# Reading an antibody interface on a Poaceae protein tyrosine phosphatase domain

The target is a tyrosine specific protein phosphatases domain-containing protein from Poaceae; the sequence shown may be only one domain of it.

Target sequence: MGISKVTGIAATALLVSSLALRQAGVRAAATAPILATSCVAYVVTVASHTAVNVPWILGKTPSGRFPLWSSVLFGPFLMLARTYAKVKRFLRKENVYDEIAQGLYLGGWPFMAKHLPPGDPSVVDCTCELPRSSFVKVDEYVCLATWDTRAPLPSQIEFAARWACEKRAQGKPVYVHCAFGKVMEEVPVSCAQF

Starting antibody Fv (VH and VL, each numbered sequentially from its first residue): VH: QVQLVQSGAEVKKPGASVKVSCKASGYDFLLGNIQWVRQAPGQGLEWMGEISPYKNEAEYTENFKDRVTMTRDTSTSTVYMELSSLRSEDTAVYYCARLLFNPEKGKLYSVWGQGTLVTVSS VL: DIQMTQSPSSLSASVGDRVTITCGASENINNRLNWYQQKPGKAPKLLIYGASNLADGVPSRFSGSGSGTDFTLTISSLQPEDFATYYCQNEYSSPKTFGQGTKVEIK

The two are predicted to dock like this:
């Protein structure tokens, strides 16, 4: 089930609940937070739709941080995304990462230091909803903000490939990750050819 | 040709500020970090900090963090280093630099600006 | 902060001599060490990156070795153009400090 469908269903459920409570006589002040959450969920639904595809709406910076305005506005969604990624990791019993070529790793969101491949890798983060973990150095990190199960833009892939080639020339392995370890093979696909 | 071209020499009084520019050409400006290194007359190299044009973020040596600001302008492919509250010991040559990858040889090489002499005297 | 200590601070050698310069880091830097050459009045030039990789355009008489905290730059046969000051740099973490430099002079 895609993120756009899940958030759309949740937003509609929140909208219906807000209206039902208003119909039952609950004060507008008590139902307003529910309606506001529904509106934010609809924004995420639209922004994550394939026809719109606006991952930068969540406000994740190139350094992988969420500013205060984003953390307040999208807080419930961002916290659910983190929780879901952690739960899915523990339930699926899959390797966090796999080496797909010499020094090139693909995998999921590293929220513990042991989730990183060996060799002090440089990290390419292909998520828009998950933060850079504290053990990932900012100078060894680039963010290609991307909705889950989507490919980064062609310009983002080209930038990441060039960046990865420089890091591999320095002897660093490269770790490309999404939320759940799904393969993002287009991102630095040409690194070895440069 | 890959180049880093810096602004010209400056003479400043103690307490003033200086802003040195470093214009990049011949490569993708966003691709890597640019470091700033200074060298006082007769002294060794001193790392001041570096800026990521992609992230628009900089890191500074503790000694400079209160006085230095590094910025970039993507439309002109230029980074700036501004040092405030100048003292006589800030008299030095200031360099911008980065490492680049030569894909034909598979090796890195360095590119340095020509250096900017900043003289602080009363 | 990671401190970089070079030894010796200066040395004199003849053309053809094998020259060895050492650099010690205060912590393990995962072989993220660069060596630079600087001639008077000029900007530095990268010689070695990643502790042992020869930079583009650098003669093969230069080599780097070492690991962890102890690193060595070696010039196998000193040439007249090799008179310069040599610096190591921590590339592992900020601040990316330089060593104090080693001046190589001809006898």
């Amino acid at each position: 089930m895609g993120i756009s469908k899940v958030t759309g269903i949740a937003a509609t459920a929140l909208l219906v609940s807000s209206l039902a409570l208003r119909q039952a006589g609950v004060r507008a002040a008590a139902t307003a937070p529910i309606l506001a959450t529904s509106c934010v969920a609809y924004v995420v639904t639209v922004a994550s739709h394939t026809a719109v595809n606006v991952p930068w709406i969540l406000g994740k910076t190139p350094s992988g941080r969420f500013p205060l305005w984003s953390s307040v506005l999208f807080g419930p969604f961002l916290m659910l995304a983190r929780t879901y990624a952690k739960v899915k990791r523990f339930l699926r019993k899959e390797n966090v990462y796999d080496e797909i070529a010499q020094g090139l790793y693909l995998g999921g969101w590293p929220f513990m230091a042991k989730h990183l491949p060996p060799g002090d890798p440089s990290v390419v983060d292909c998520t828009c909803e998950l933060p850079r973990s504290s053990f990932v150095k900012v100078d060894e990190y680039v963010c290609l903000a991307t909705w889950d199960t989507r490919a980064p833009l062609p310009s983002q892939i080209e930038f990441a490939a060039r960046w990865a080639c420089e890091k591999r020339a320095q002897g660093k392995p490269v770790y490309v990750h999404c939320a759940f370890g799904k393969v993002m093979e287009e991102v630095p696909v040409s690194c070895a050819q440069f | 040709q890959v180049q880093l071209v810096q602004s010209g020499a400056e003479v400043k009084k103690p307490g003033a500020s200086v802003k040195v520019s470093c214009k990049a050409s011949g490569y993708d400006f966003l691709l890597g970090n640019i470091q700033w290194v200074r060298q006082a007359p007769g002294q060794g190299l001193e790392w001041m900090g570096e800026i990521s044009p992609y992230k628009n973020e900089a890191e500074y040596t503790e000694n400079f963090k209160d006085r230095v600001t590094m910025t970039r302008d993507t439309s002109t492919s230029t980074v700036y280093m501004e040092l405030s509250s100048l003292r006589s010991e800030d008299t030095a040559v200031y360099y911008c630099a980065r490492l680049l990858f030569n894909p034909e040889k598979g090796k890195l090489y360095s590119v340095w600006g020509q250096g900017t002499l900043v003289t602080v005297s009363s | 902060d990671i401190q970089m200590t070079q030894s010796p601070s200066s040395l004199s050698a003849s053309v053809g001599d094998r020259v060895t310069i050492t650099c010690g880091a205060s912590e393990n830097i995962n072989n993220r060490l660069n060596w630079y050459q600087q001639k008077p009045g000029k900007a530095p030039k990268l010689l070695i990156y990643g502790a042992s990789n020869l930079a583009d355009g650098v003669p093969s008489r230069f080599s780097g070795s070492g690991s962890g905290t102890d690193f060595t730059l070696t010039i196998s046969s000193l040439q007249p153009e090799d008179f310069a000051t040599y610096y190591c740099q921590n590339e592992y973490s900020s601040p990316k400090t330089f060593g104090q430099g080693t001046k190589v002079e001809i006898k």

Everything below, structures and outcomes alike, is computed rather than measured: a model scores each interface, and that score stands in for binding.

## The tip of CDR-H3 and the middle of CDR-H2

The starting design serves as the first reference. Its VH Leu108, in CDR-H3, packs against target Ala169 and Gln170. What does the substitution leucine 108 to valine do?

Predicted binding is essentially unchanged, and the reference stays as it is. Val108 still packs on Ala169 but no longer on Gln170. Valine is shorter yet equally apolar, which probably explains why so little shifts.

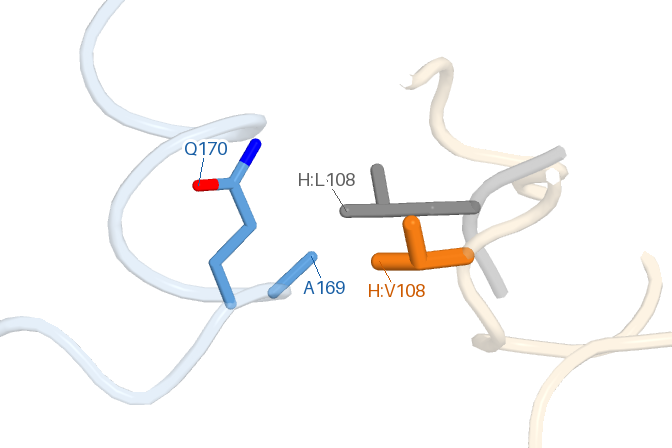
In this close-up the old side chain is gray, the new one orange and the target's residues blue, showing VH leucine 108 to valine beside target Ala169 and Gln170. Here and below, any dashes link polar atoms that lie close in one sampled model; the text follows the consensus of the predictions, so the two can differ.

The next mutant carries three VH substitutions: lysine 55 to tyrosine, glutamate 57 to alanine and serine 110 to aspartate. Lys55, in CDR-H2, packs on target Pro62, Ser63, Val138 and Tyr141, and its side chain hydrogen-bonds to the backbone of Val138 and Tyr141. Glu57 hydrogen-bonds to Ser63, while Ser110, in CDR-H3, has no steady contact. How does the trio fare?

Computed binding goes down sharply, so the reference is kept. The model cannot place this mutant reliably, which leaves no new contacts to read. A bulky ring at 55 may fit poorly, but the three changes cannot be told apart.

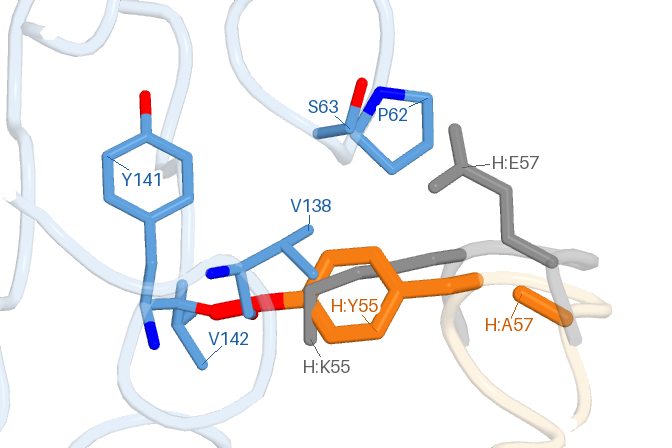
VH lysine 55 to tyrosine and glutamate 57 to alanine, drawn with target Pro62, Ser63, Val138, Tyr141 and Val142.

## The VL side and CDR-H1

VL Tyr49 is a framework residue that packs on target Gln170. If tyrosine 49 becomes phenylalanine, the ring stays and only the hydroxyl goes. Does that matter?

Predicted binding is reduced, and the reference does not change. Phe49 makes only slight contact with Ala169 and Gln170. The hydroxyl is the sole chemical difference, so losing a polar group beside a polar glutamine is the likely cause.

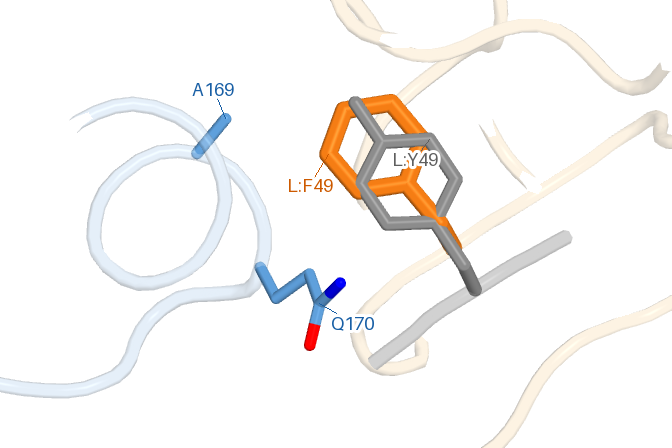
VL tyrosine 49 to phenylalanine, with target Ala169 and Gln170.

Now two loops change together: VH leucine 31 to tyrosine in CDR-H1, and VL arginine 32 to glutamate in CDR-L1. Leu31 packs on target Phe159, Arg162, Trp163 and Glu166. Arg32 forms a salt bridge with Glu140, hydrogen-bonds to Gln170 and packs on Lys172, though it also sits near the like charges of Lys167 and Lys172. Which way does the pair move the prediction?

There is a large drop in computed binding, and the reference survives. No dependable pose comes back, so the new contacts are unknown. Glutamate at VL 32 would place a negative charge where Arg32 paired with Glu140, a plausible source of trouble; tyrosine's share is unresolved.

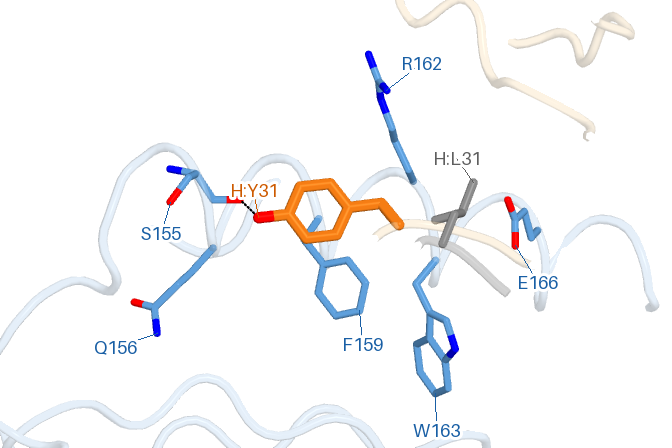
VH leucine 31 to tyrosine, with target Ser155, Gln156, Phe159, Arg162, Trp163 and Glu166.

## CDR-H2 against the target's loops

Return to VH Lys55, with its packing on target Pro62, Ser63, Val138 and Tyr141 and its side-chain hydrogen bonds to the backbone of Val138 and Tyr141. This time lysine 55 to alanine is the only substitution. What should happen when so many contacts are cut away?

Predicted binding is improved, and this mutant becomes the reference. Ala55 packs only on Ser63. Elsewhere, VH Asp28 and Leu30 now pack on Phe159 and Glu57 on Val138, while VL Arg32 loses its salt bridge with Glu140 and VL Tyr92 its backbone hydrogen bond to Lys137. The tally alone does not explain the gain; perhaps a small residue lets the neighboring VH residues settle closer.

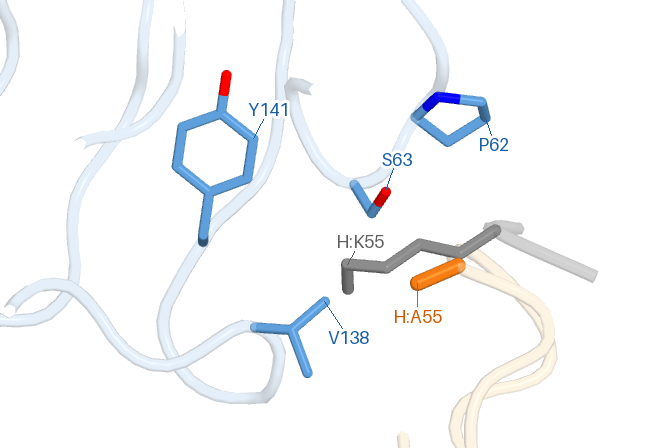
VH lysine 55 to alanine, with target Pro62, Ser63, Val138 and Tyr141.

From this reference, three VH substitutions come at once: alanine 55 to isoleucine, glutamate 57 to tryptophan and leucine 108 to glutamate. Ala55 packs on Ser63. Glu57 hydrogen-bonds to Ser63, forms a salt bridge with target Arg65 and packs on Val138. Leu108 packs on Ala169 and Gln170. Can the site take them?

Computed binding falls a long way, and the reference holds. Again the model offers no trustworthy placement. Added bulk at 55 and 57, or a charge at 108 where an apolar side chain had packed, could each contribute, but nothing here separates them.

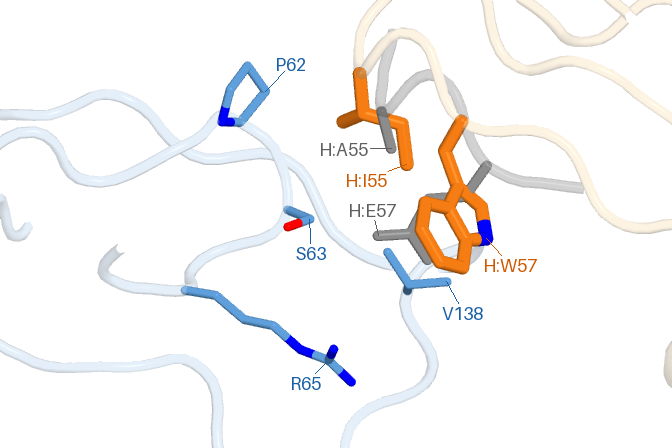
VH alanine 55 to isoleucine and glutamate 57 to tryptophan, with target Pro62, Ser63, Arg65 and Val138.

## CDR-H1 and CDR-H3 over the target's helix

VH Leu31 packs on Phe159, Arg162, Trp163 and Glu166. Leucine 31 to arginine is a single substitution that puts a positive charge near both an arginine and a glutamate of the target. Which neighbor dominates?

Predicted binding is strongly reduced, so the reference remains. Arg31 keeps all four packing contacts and even gains a salt bridge with Glu166, but it also lies close to the like charge of Arg162. The likely reading is that the new pairing does not repay the cost of a charge in a largely apolar contact beside Arg162.

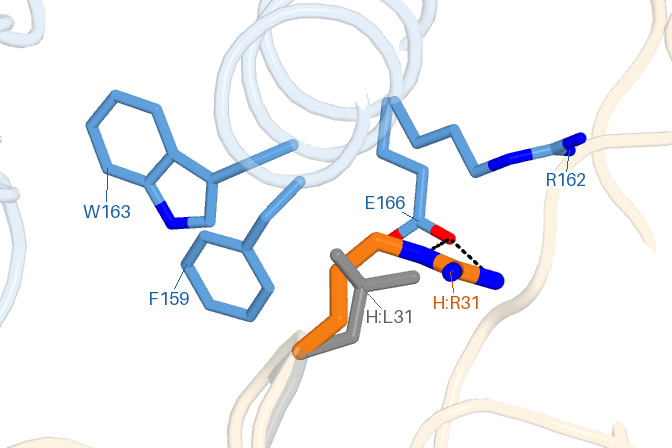
VH leucine 31 to arginine, with target Phe159, Arg162, Trp163 and Glu166.

VH Arg98, in CDR-H3, forms a salt bridge with that same Glu166. What follows from arginine 98 to tyrosine?

Computed binding goes down, and the reference is retained. Tyr98 finds no steady contact, and Leu31 stops packing on Glu166. Tyrosine carries no positive charge to pair with the glutamate, which probably accounts for the loss.

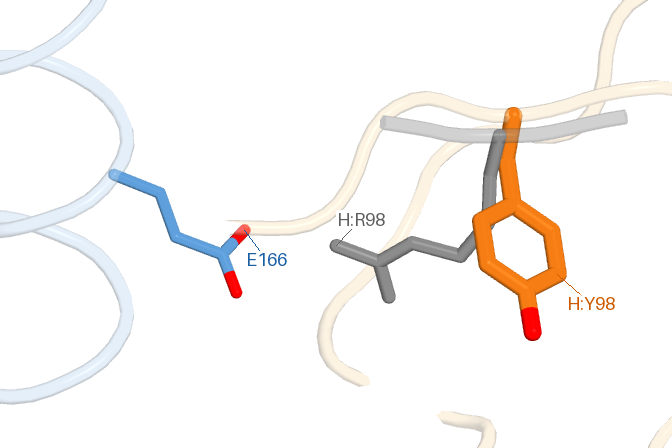
VH arginine 98 to tyrosine, with target Glu166.

VH Pro103 is also in CDR-H3 but has no steady contact with the target. Is proline 103 to valine noticed at all?

Hardly: predicted binding is about unchanged, and the reference carries on. Val103 makes no steady contact either, which fits the flat result.

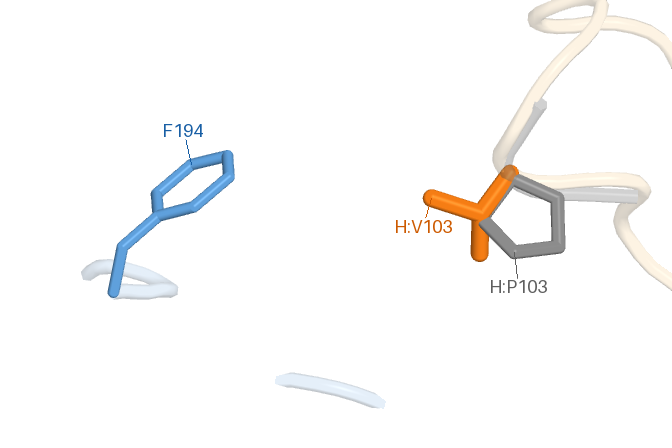
VH proline 103 to valine, with target Phe194.

## CDR-H2 in combination with other loops

Two VH residues change next: alanine 55 to glycine and arginine 98 to asparagine. Ala55 packs on Ser63, and Arg98 holds its salt bridge with Glu166. Is trimming one and neutralizing the other tolerated?

The model says no, with computed binding far lower and the reference untouched. It gives no reliable pose. Asparagine is uncharged and cannot replace the salt bridge, in keeping with the tyrosine mutant at 98; what glycine adds is unknown.

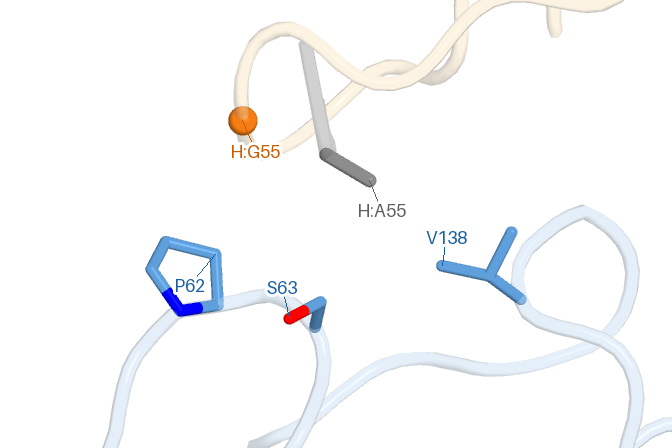
VH alanine 55 to glycine, with target Pro62, Ser63 and Val138.

Another mutant enlarges three side chains: VH leucine 30 to tyrosine, VH leucine 108 to tryptophan and VL serine 94 to leucine. Leu30 packs on Phe159 and Leu108 on Ala169 and Gln170, while Ser94, in CDR-L3, has no steady contact. Does more surface mean more binding?

Not in this prediction, where binding is heavily reduced and the reference stands. With no confident placement, the contacts cannot say why. Oversized side chains at 30 or 108 are a reasonable suspicion, no more.

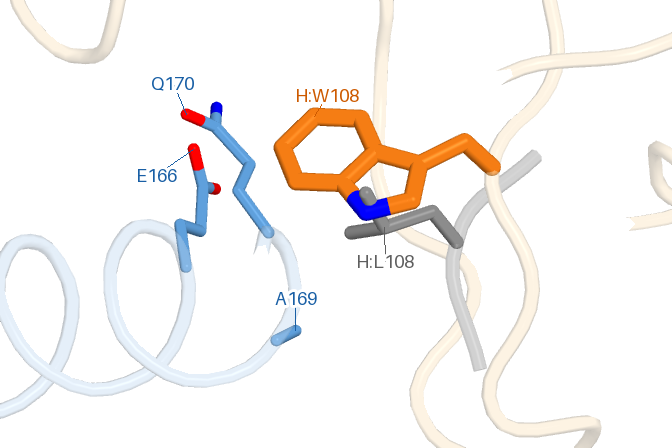
VH leucine 108 to tryptophan, with target Glu166, Ala169 and Gln170.

The following trio is VH glutamate 57 to alanine, VH leucine 100 to proline and VL glutamate 91 to histidine. Glu57 has its hydrogen bond to Ser63, salt bridge with Arg65 and packing on Val138. Leu100 only grazes Glu166, and Glu91 has no steady contact. Is giving up the salt bridge affordable?

Apparently so: predicted binding is improved, and all three substitutions enter the new reference. Ala57 lightly touches Val138, Pro100 still grazes Glu166, and His91 slightly meets Gln170. VH Ser52 now packs on Asp139 and Ala55 on Val138. The smaller residue at 57 may let CDR-H2 sit closer, but the credit cannot be divided among the three.

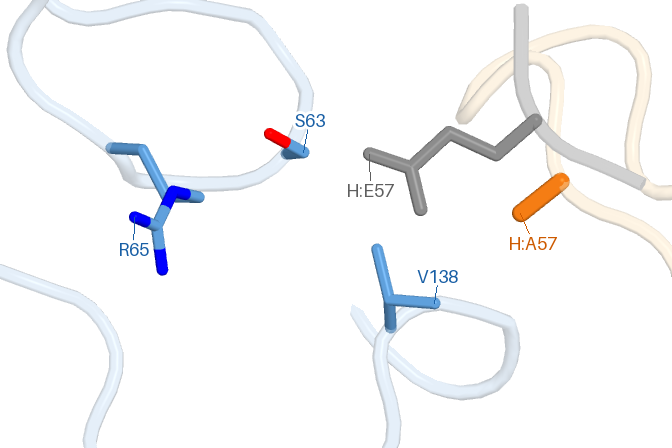
VH glutamate 57 to alanine, with target Ser63, Arg65 and Val138.

## The center of CDR-H2 and its neighbors

Two VH substitutions follow: serine 52 to asparagine and tyrosine 54 to valine. Ser52 packs on Asp139. Tyr54 packs on Pro62, Val142 and Phe159, and its side chain hydrogen-bonds to the backbone of Cys143. Does the exchange pay?

Computed binding goes up, and the pair joins the reference. Asn52 keeps its packing on Asp139 and adds side-chain hydrogen bonds to the backbone of Val138 and Tyr141. Val54 still packs on Val142 and Phe159. Nearby, the Asn33 side chain bonds to the backbone of Asp139, Ala55 and Ser63 join backbone to backbone, and Glu59 packs on Asp139, though Ala55 no longer packs on Val138. Asparagine's polar side chain suits exposed backbone, a likely part of the gain, but the two changes are not tested apart.

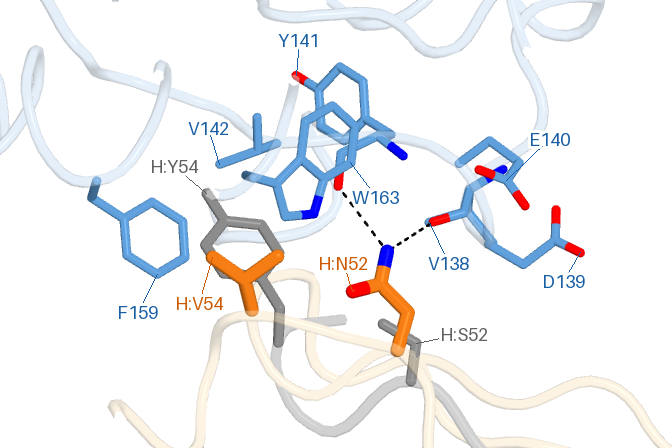
VH tyrosine 54 to valine and serine 52 to asparagine, with target Val138, Asp139, Glu140, Tyr141, Val142, Phe159 and Trp163.

What if VH aspartate 28 becomes alanine, alanine 55 phenylalanine and alanine 57 serine? Asp28 packs on Phe159, Ala55 shares its backbone hydrogen bond with Ser63, and Ala57 packs on Val138.

Predicted binding is reduced by a wide margin, and the reference is unchanged. Phe55 packs on Pro62, Ser63 and Val138, but Ala28 and Ser57 have no steady contact. Tyr27 gains packing and a hydrogen bond with Glu166, and Asn52 a hydrogen bond to Asp139. Lost are the Ala55–Ser63 bond, Asn33's bond to Asp139 and Asn52's to the backbone of Val138. The bulky ring may disturb this polar network, though three changes are mixed here.

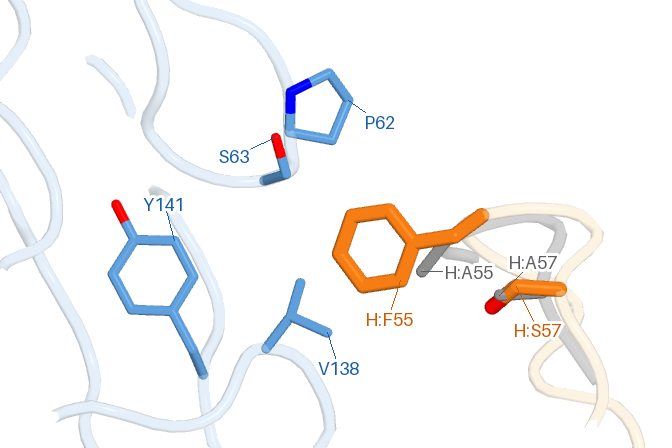
VH alanine 55 to phenylalanine and alanine 57 to serine, the old binder laid onto the new pose, with target Pro62, Ser63, Val138 and Tyr141.

One more pair: VH asparagine 52 to lysine and VL arginine 32 to leucine. Asn52 has its two backbone hydrogen bonds and packs on Asp139. Arg32 now hydrogen-bonds to the backbone of Gly119 and Gly171 and packs on Lys172, despite the like charge. Can lysine exploit the acidic Asp139 and Glu140?

It does reach them, yet computed binding goes down steeply and the reference is kept. Lys52 forms salt bridges with both acids, Ala55 packs on Asp139, and the backbone of VH Leu99 hydrogen-bonds to Gln170. Against that, Asn52's backbone bonds disappear, as do those of Asn33 to Asp139 and Ala55 to Ser63, and Leu32 barely meets Gln170 and Gly171. The new charge pairs probably fail to repay the lost hydrogen bonds.

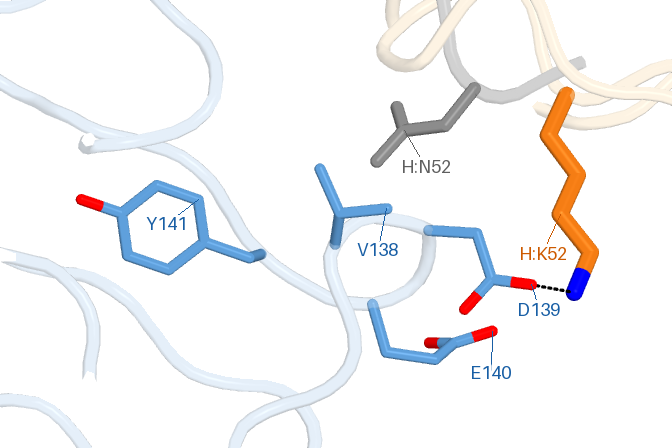
VH asparagine 52 to lysine, with target Val138, Asp139, Glu140 and Tyr141.

The best design is therefore the reference from the asparagine 52 and valine 54 mutant, which also carries VH Ala55, Ala57 and Pro100 and VL His91. Its predicted binding is far better than the starting design's.

Final design, VH and VL: VH: QVQLVQSGAEVKKPGASVKVSCKASGYDFLLGNIQWVRQAPGQGLEWMGEINPVANAAEYTENFKDRVTMTRDTSTSTVYMELSSLRSEDTAVYYCARLPFNPEKGKLYSVWGQGTLVTVSS VL: DIQMTQSPSSLSASVGDRVTITCGASENINNRLNWYQQKPGKAPKLLIYGASNLADGVPSRFSGSGSGTDFTLTISSLQPEDFATYYCQNHYSSPKTFGQGTKVEIK

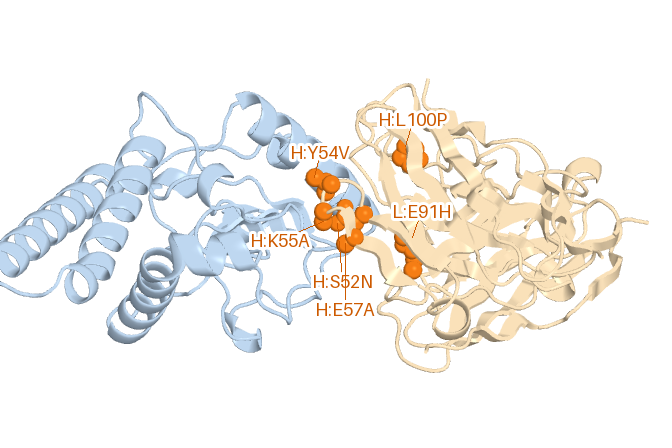
The whole final complex, with the target pale blue, the binder pale orange and the side chains that differ from the start shown as orange spheres.

## What this target wants from a binder

Over the helix, the predictions favor an apolar leucine at VH 31, against Phe159, Arg162 and Trp163; arginine there is costly on its own. They also favor a positive charge at VH 98 to pair with Glu166. At VH 108 a modest apolar residue is enough, since leucine and valine score alike, while glutamate and tryptophan appear only in failing combinations.

In CDR-H2, alanine at VH 55 is favored over lysine, and every larger replacement tried there sits in a failing combination. Alanine at 57, asparagine at 52 and valine at 54 belong to improved mutants, but their separate shares are unknown. Asparagine's hydrogen bonds to the target backbone look worth protecting, even against the lure of salt bridges with Asp139 and Glu140.

On VL, tyrosine at 49 is favored over phenylalanine, as tested in the starting design. Arginine at 32 is best left alone, with the caution that both of its replacements came with a VH change. The predictions advise against adding bulk or charge merely because a partner lies within reach: new contacts here often arrive at the expense of better ones.